Q: What chemical problem does this site on the Roseiflexus response regulator receiver protein pose for a nanobody?

A: It mixes charged and oily surfaces. A helix carries lysine, arginine and glutamine alongside leucines, and a nearby loop offers hydrophobic side chains and exposed backbone. A binder has to cover the nonpolar parts without stranding polar groups. Every structure and every verdict on binding here is computed, not measured.

Q: These are the sequences, numbered sequentially along each chain rather than by an antibody scheme.

Target: MDDSTQSALILTVDVNKRNLALLTQVLHQAGYRTLSAATIAALDQALEEPISLALIDVSGFGADIWQRCQRFHERAIPLLVISARQSAALQQASIAYGARGVLVKPVIIRELLGLIRSLLQ

Starting nanobody: QVQLQESGGGLVQAGSSLRLACAATGSISSIKLMGWYRQAPGKQRGMVAIITLGGSTDYADSVKGRFTISRDNAKNTVYLQMNSLKPEDTATYYCHAIGDDIETLFDEENAYWGQGTQVTVSS

In silico complex, binder last:
Amino acid sequence: MDDSTQSALILTVDVNKRNLALLTQVLHQAGYRTLSAATIAALDQALEEPISLALIDVSGFGADIWQRCQRFHERAIPLLVISARQSAALQQASIAYGARGVLVKPVIIRELLGLIRSLLQ
Amino acid sequence: QVQLQESGGGLVQAGSSLRLACAATGSISSIKLMGWYRQAPGKQRGMVAIITLGGSTDYADSVKGRFTISRDNAKNTVYLQMNSLKPEDTATYYCHAIGDDIETLFDEENAYWGQGTQVTVSS
């Protein structure tokens, strides 16, 4: 088992606290550490930590979420965007702000974990 | 595989307390999260409180400090202690559970739900 994978810190951002709680459990069972943020203020505080990868559900946030996405790109932190629907406009915005991928809800757990593992190599 | 039965609802006056219970039957060792949602007429169903298998809790801002979620593993039961009730707490309260048999995230339709128990708070 790779110790770097076991110690990786994954930031999860979602206005829906149920989603954060479930994602925390799934990621912990896979051997990751987590931080959760349900607000922009909590996200800004989490940016002070050594984050290895970010998962951001942009639903329920205003445009300010995209400025925070850019901060991950500037720090070379892989970013995955989670969205209720896929559109060309969303995909273009996500790539412009440095996302490594866009996942459309509902997200298959096995596929999410595989993508995270791939991005943390 | 999991069935949920709520109890403890009723009609009370503002300022009163109620304790809701949700008894789970089936494979309790496979439940990652339980919680309470509520829905008032004409409104969307919203999260009230959740508790994970590990005991971590979270609440909607509107109920923080007044409501407490807890669980009794021996009885496979989750409780919602509701103190200082207000008329705006009037709603049908639904028990909610997420099993470890789910294959997807961000999909509330893959959850187990109770039938609901009515809480009415008069001024």
């Amino acid at each position: 088992m790779d110790d770097s994978t076991q110690s990786a810190l994954i930031l999860t951002v979602d206005v829906n606290k149920r989603n954060l709680a479930l994602l925390t459990q799934v990621l912990h069972q896979a051997g990751y550490r987590t931080l959760s943020a349900a607000t922009i203020a909590a996200l800004d505080q989490a940016l002070e930590e050594p984050i290895s990868l970010a998962l951001i559900d942009v639903s329920g946030f205003g445009a300010d979420i995209w400025q925070r996405c850019q901060r991950f790109h500037e720090r070379a932190i892989p970013l995955l965007v989670i969205s209720a629907r896929q559109s060309a406009a969303l995909q273009q915005a996500s790539i412009a702000y440095g996302a490594r991928g866009v996942l459309v809800k509902p997200v298959i757990i096995r596929e999410l974990l595989g993508l995270i593992r791939s991005l943390l190599q | 595989q999991v069935q949920l039965q709520e109890s403890g609802g009723g009609l009370v006056q503002a300022g009163s307390s109620l304790r809701l219970a949700c008894a789970a039957t089936g494979s309790i060792s496979s439940i990652k999260l339980m919680g309470w949602y509520r829905q008032a007429p004409g409104k969307q169903r919203g999260m009230v409180a959740i508790i994970t298998l590990g005991g971590s809790t979270d609440y909607a801002d509107s109920v923080k400090g007044r409501f407490t979620i807890s669980r009794d593993n021996a009885k496979n039961t989750v409780y919602l202690q509701m103190n200082s009730l207000k008329p705006e707490d009037t709603a049908t309260y639904y028990c909610h559970a997420i099993g470890d048999d789910i294959e997807t995230l961000f999909d509330e339709e893959n959850a187990y739900w109770g039938q609901g128990t009515q809480v009415t708070v008069s001024s």

What do K32L in CDR1 and T52Q in CDR2 do in trial 1?

A: The modelled interface improves, and this becomes the baseline. Leu32 gives up lysine's hydrogen bond to target Gln29 but keeps the backbone bond to Gln25. Where Thr52 rested against Gln25, the longer Gln52 also reaches Ala21. Wider coverage of the helix may outweigh the lost bonds, which include binder Asp61's salt bridge to target Lys17, but neither replacement is isolated.

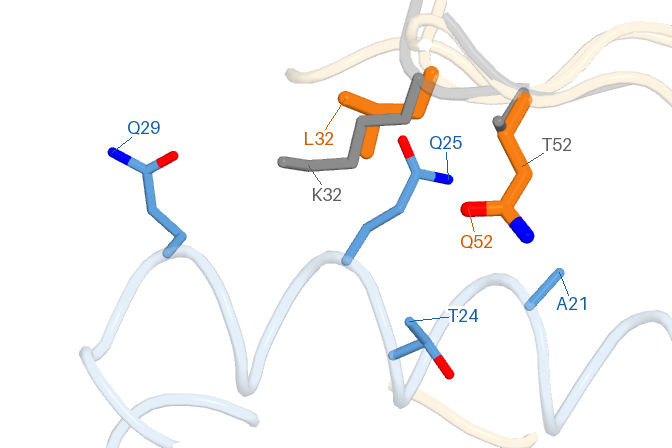
T52Q and K32L beside target Ala21, Gln25 and Gln29, with old side chains gray, new ones orange and target residues blue. Throughout, dashed lines are the polar contacts of just the one model drawn; the description keeps to bonds found in a majority of the models.

Q: Trial 2 combines I50L in CDR2 with H96M and F106L in CDR3. What happens?

A: Predicted binding is essentially unchanged, so the baseline stays. Leu50 lies against target Lys17 and Arg18, which isoleucine only grazed. Met96 still touches Arg18 but loses histidine's hydrogen bond. Leu106 keeps phenylalanine's contacts with target Asn19, Ile82 and Lys105 while losing Leu23 and Val107. Gains and losses may cancel.

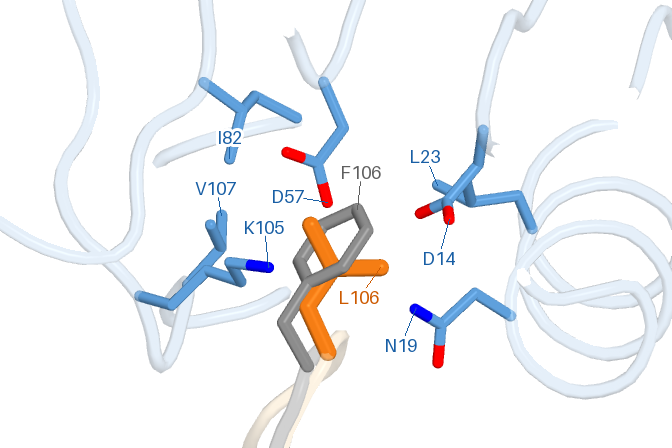
F106L among target Asn19, Leu23, Ile82, Lys105 and Val107.

Q: And trial 3, with T104I and F106N in CDR3?

A: It is a much poorer predicted binder, and it docks differently. Thr104 lay along target Pro106, Val107 and Ile108; Ile104 instead meets Leu22, Val107 and Ile109, with a backbone bond to Val107. Asn106 merely brushes Asn19. A small polar amide is probably a poor substitute for a ring in that largely hydrophobic hollow.

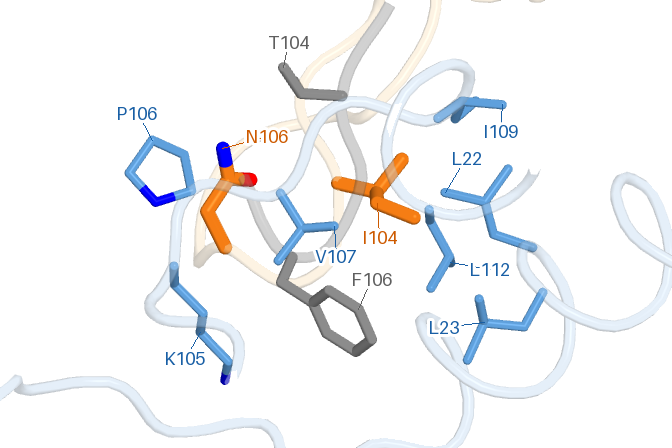
T104I and F106N with target Leu22, Leu23, Pro106, Val107 and Ile109.

Q: How do Q52T and T104S fare in trial 4?

A: The modelled interface deteriorates sharply, and the nanobody moves. Thr52 leaves target Ala21 and Gln25 to bond with Gln70 and touch Ala96 and Tyr97, while Ser104 only skims Ala89. The starting design held the original site with Thr52, so suspicion falls on losing the methyl group at 104, though it is not tested alone.

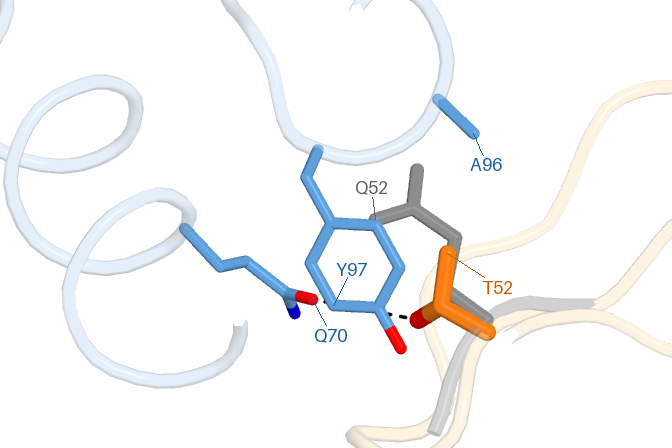
Q52T near target Gln70, Ala96 and Tyr97, with the old binder laid onto the new pose.

Q: Trial 5 brings L53S in CDR2 and E103D in CDR3. What follows?

A: The pair is predicted to strengthen binding and is carried forward. Their own contacts don't explain it: Ser53, like leucine, hardly reaches target Gln25, and Asp103 keeps glutamate's backbone hydrogen bond with Ile109. Neighboring binder Gln52 does gain a hydrogen bond to Gln25, so the benefit may be indirect.

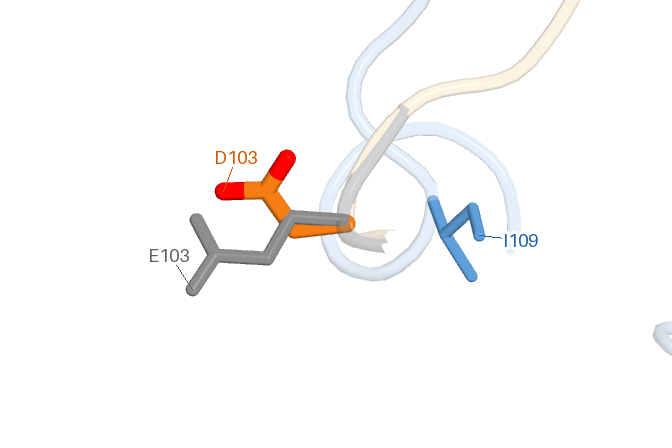
E103D beside target Ile109.

Q: What about D107E and E108F, both in CDR3, in trial 6?

A: This variant is predicted to bind far worse, with no reliable placement on the target. In the baseline, Asp107 sits against target Pro106 and Glu108 forms a salt bridge with Arg18. Phenylalanine cannot pair with that charge, and a longer acid at 107 may fit poorly.

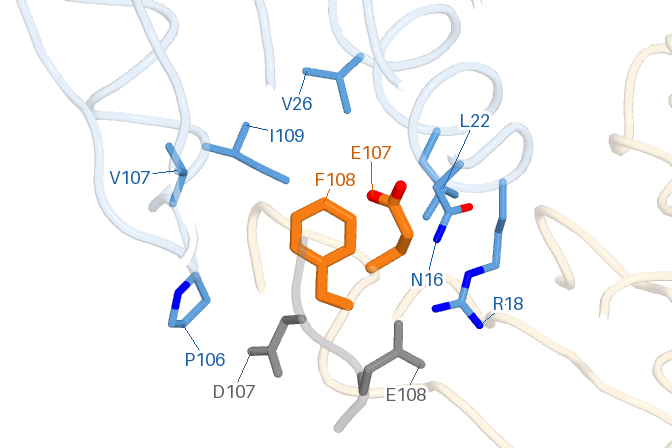
E108F and D107E laid onto the earlier design's pose, near target Arg18 and Pro106.

Q: Trial 7 pairs Y59E in CDR2 with D107V. How does it do?

A: Predicted binding weakens greatly, and the docking is too uncertain to read. Tyr59 bonded to target Lys17 through its backbone, which glutamate could in principle also do. Valine removes Asp107's charge and adds branching next to target Pro106. Either might disturb its loop.

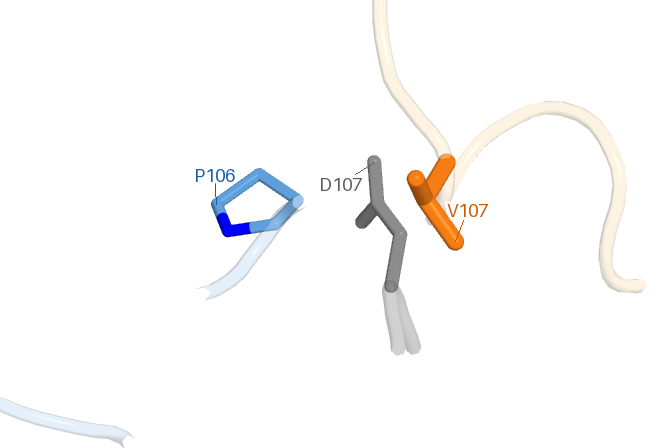
D107V laid onto the earlier design's pose, beside target Pro106.

Q: What comes of Q52N with I98D, in CDR3, in trial 8?

A: The result is a poorer predicted binder. Asp98 forms a salt bridge with target Arg18 and still touches Leu22, where isoleucine gave both a nonpolar surface. The shorter Asn52 stays against Gln25 but loses its hydrogen bond and the Ala21 contact. The new charge pair apparently cannot repay those losses and the cost of an acid beside leucine.

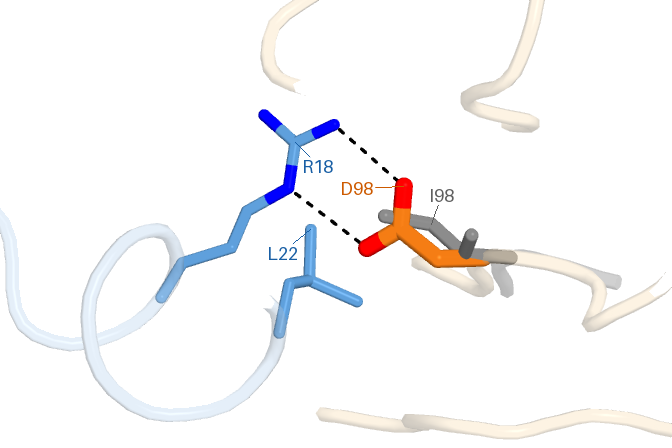
I98D beside target Arg18 and Leu22.

Q: And I50S with L105F, in CDR3, in trial 9?

A: They are predicted to weaken binding severely, leaving no dependable pose. Ile50 leaned on target Arg18. Leu105 sat between Leu22 and Ile109 while its backbone bonded to Val107. Serine offers less nonpolar surface, and phenylalanine may be too bulky to preserve that backbone pairing.

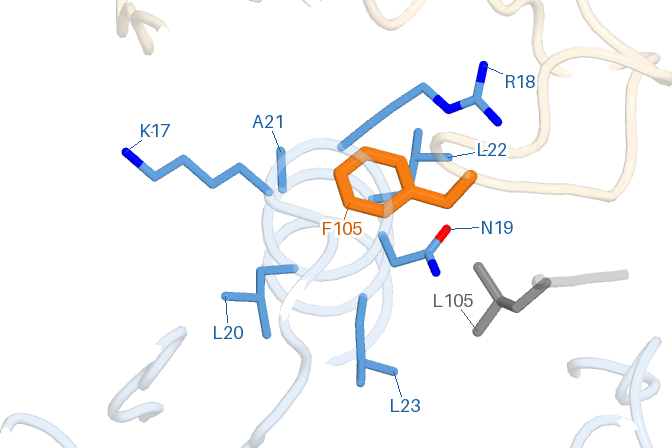
L105F laid onto the earlier design's pose, near target Asn19, Leu22 and Leu23.

Q: Trial 10 makes L32Y, T104W and E108N. What is the outcome?

A: The modelled interface deteriorates badly, and no trustworthy complex emerges. Leu32 touched target Leu22 and Gln25, Thr104 followed the Pro106 to Ile108 stretch, and Glu108 paired with Arg18. Large rings may crowd the first two spots, while asparagine removes the charge from the third.

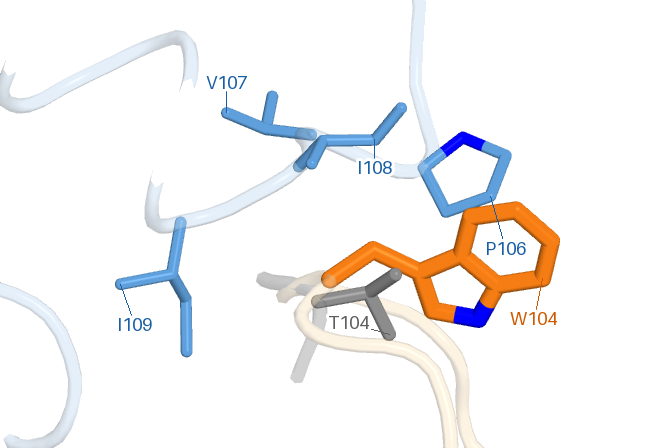
T104W beside target Pro106, Val107, Ile108 and Ile109.

Q: What happens when F106L and D107E meet in trial 11?

A: The design is predicted to bind much worse, and its position is unresolved. Phe106 nestled among target Asn19, Ile82, Lys105 and Val107, with Asp107 against Pro106. Leu106 was tolerated in trial 2, whereas Glu107 also featured in trial 6. That points toward the longer acid, although the accompanying residues differ.

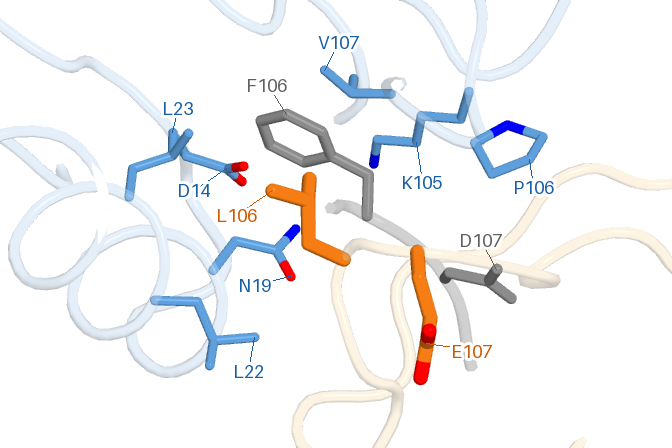
F106L and D107E near target Asn19, Lys105, Pro106 and Val107.

Q: How about I98V and T104R in trial 12?

A: This is a far poorer predicted binder. Val98 keeps target Leu22 but loses Arg18, and Arg104 keeps Pro106 and Ile108 but loses Val107. Binder Glu108's salt bridge to Arg18 also disappears. Weaker coverage of both the arginine and the loop plausibly explains the drop.

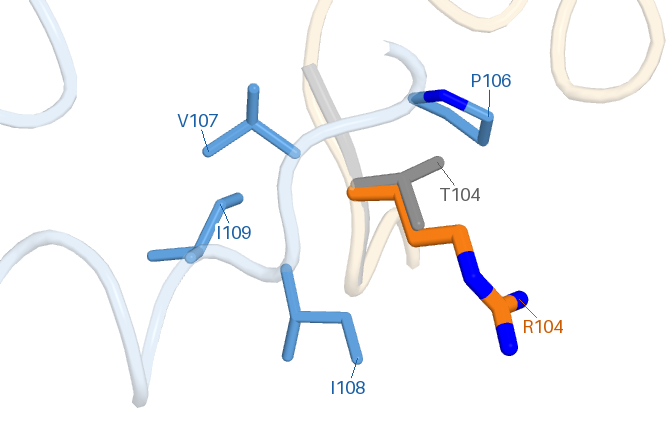
T104R along target Pro106, Val107, Ile108 and Ile109.

Q: Trial 13 has L33H in CDR1, H96W and L105I. What do they do?

A: Predicted binding falls steeply, without a credible docking. Leu33 covered target Arg18 and Leu22, and His96 hydrogen-bonded to Arg18. Histidine at 33 adds polarity and tryptophan at 96 adds bulk. Isoleucine branches closer to the backbone than Leu105, which might upset the bond to target Val107. Their effects cannot be separated.

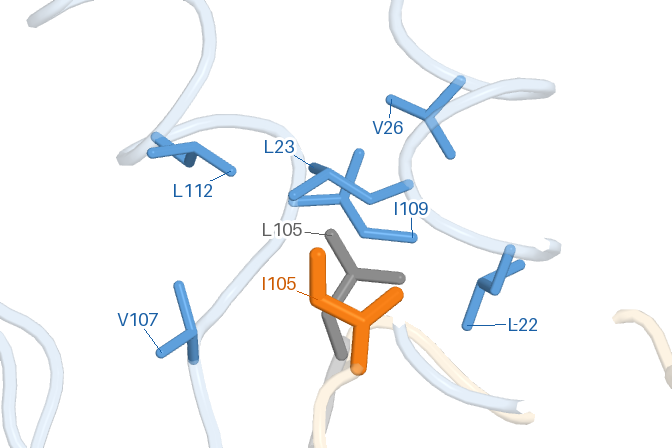
L105I among target Leu22, Leu23, Val107 and Ile109.

Q: What of Y59W and F106H in trial 14?

A: These are predicted to weaken binding greatly, and the nanobody's placement is uncertain. Tryptophan enlarges the residue whose backbone bonded to target Lys17. Histidine retains a ring at 106, but a smaller, polar one that probably suits target Ile82 and Val107 less well.

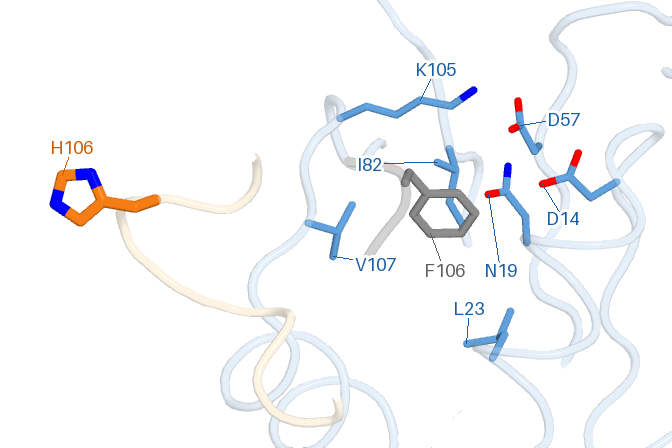
F106H laid onto the earlier design's pose, among target Asn19, Ile82, Lys105 and Val107.

Q: Trial 15 combines S53L with D103L and A111D in CDR3. How does it fare?

A: It is predicted to bind better and becomes the baseline. Ala111 scarcely reached target Arg18, but Asp111 forms a salt bridge with it. The restored Leu53 makes a backbone bond to Gln25, and Leu103 preserves the one to Ile109. Binder Asp107 gains a backbone bond to Arg18, while His96 leaves that arginine and Gln52 loses its bond to Gln25. The salt bridge is a plausible contributor, but the three replacements share the credit.

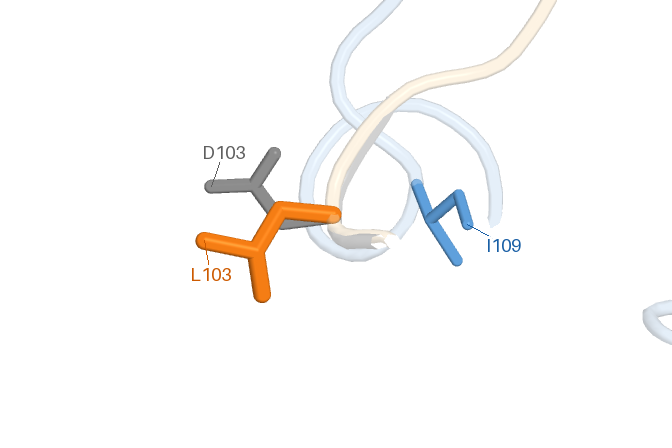
D103L beside target Ile109.

Q: And F106I with E108S in trial 16?

A: The modelled interface deteriorates heavily, with no convincing pose. Glu108 now only grazes target Arg18, whereas Phe106 touches Asn19, Leu23, Ile82, Lys105 and Val107. Isoleucine may fill that hollow poorly, though serine could also alter the binder's loop.

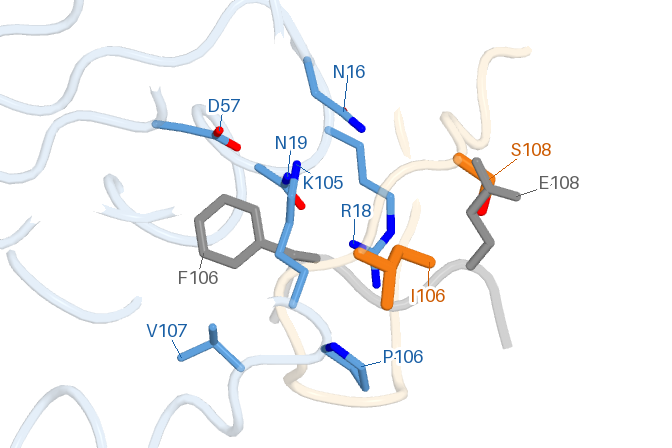
F106I and E108S near target Arg18, Asn19, Lys105 and Val107.

Q: Which design is best overall?

A: The one from trial 15, carrying K32L, T52Q, E103L and A111D relative to the start. It is a far better predicted binder, with a confidently modelled interface.

Final nanobody: QVQLQESGGGLVQAGSSLRLACAATGSISSILLMGWYRQAPGKQRGMVAIIQLGGSTDYADSVKGRFTISRDNAKNTVYLQMNSLKPEDTATYYCHAIGDDILTLFDEENDYWGQGTQVTVSS

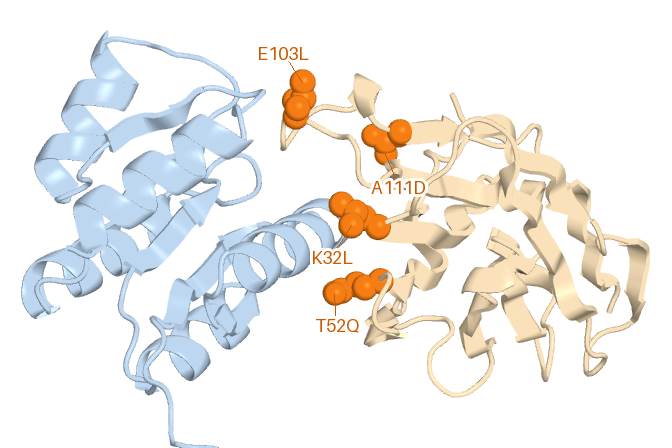
The final complex, with the target pale blue, the binder pale orange and side chains that differ from the start as orange spheres.

Q: What does this target want from a binder?

A: The predictions favor a CDR3 whose backbone pairs with target Ile109 and Val107 through positions 103 and 105. The side chain at 103 can be acidic or nonpolar. Its neighbors look more demanding: compact Thr104 along the target loop, Leu105 against Leu22, Leu23 and Ile109, hydrophobic Phe106 in the hollow by Ile82, and short Asp107 beside Pro106.

On the helix, they favor nonpolar Leu32, Leu33 and Ile98 around target Leu22, and Gln52 spanning Ala21 and Gln25. Acids suit the basic residues, with binder Asp58 meeting Lys17 and Asp111 meeting Arg18.

They argue against polar residues at 106, an acid at 98, and reshaping 104, 105 or 107. Because the replacements always come in groups, these cautions are inferences about each position.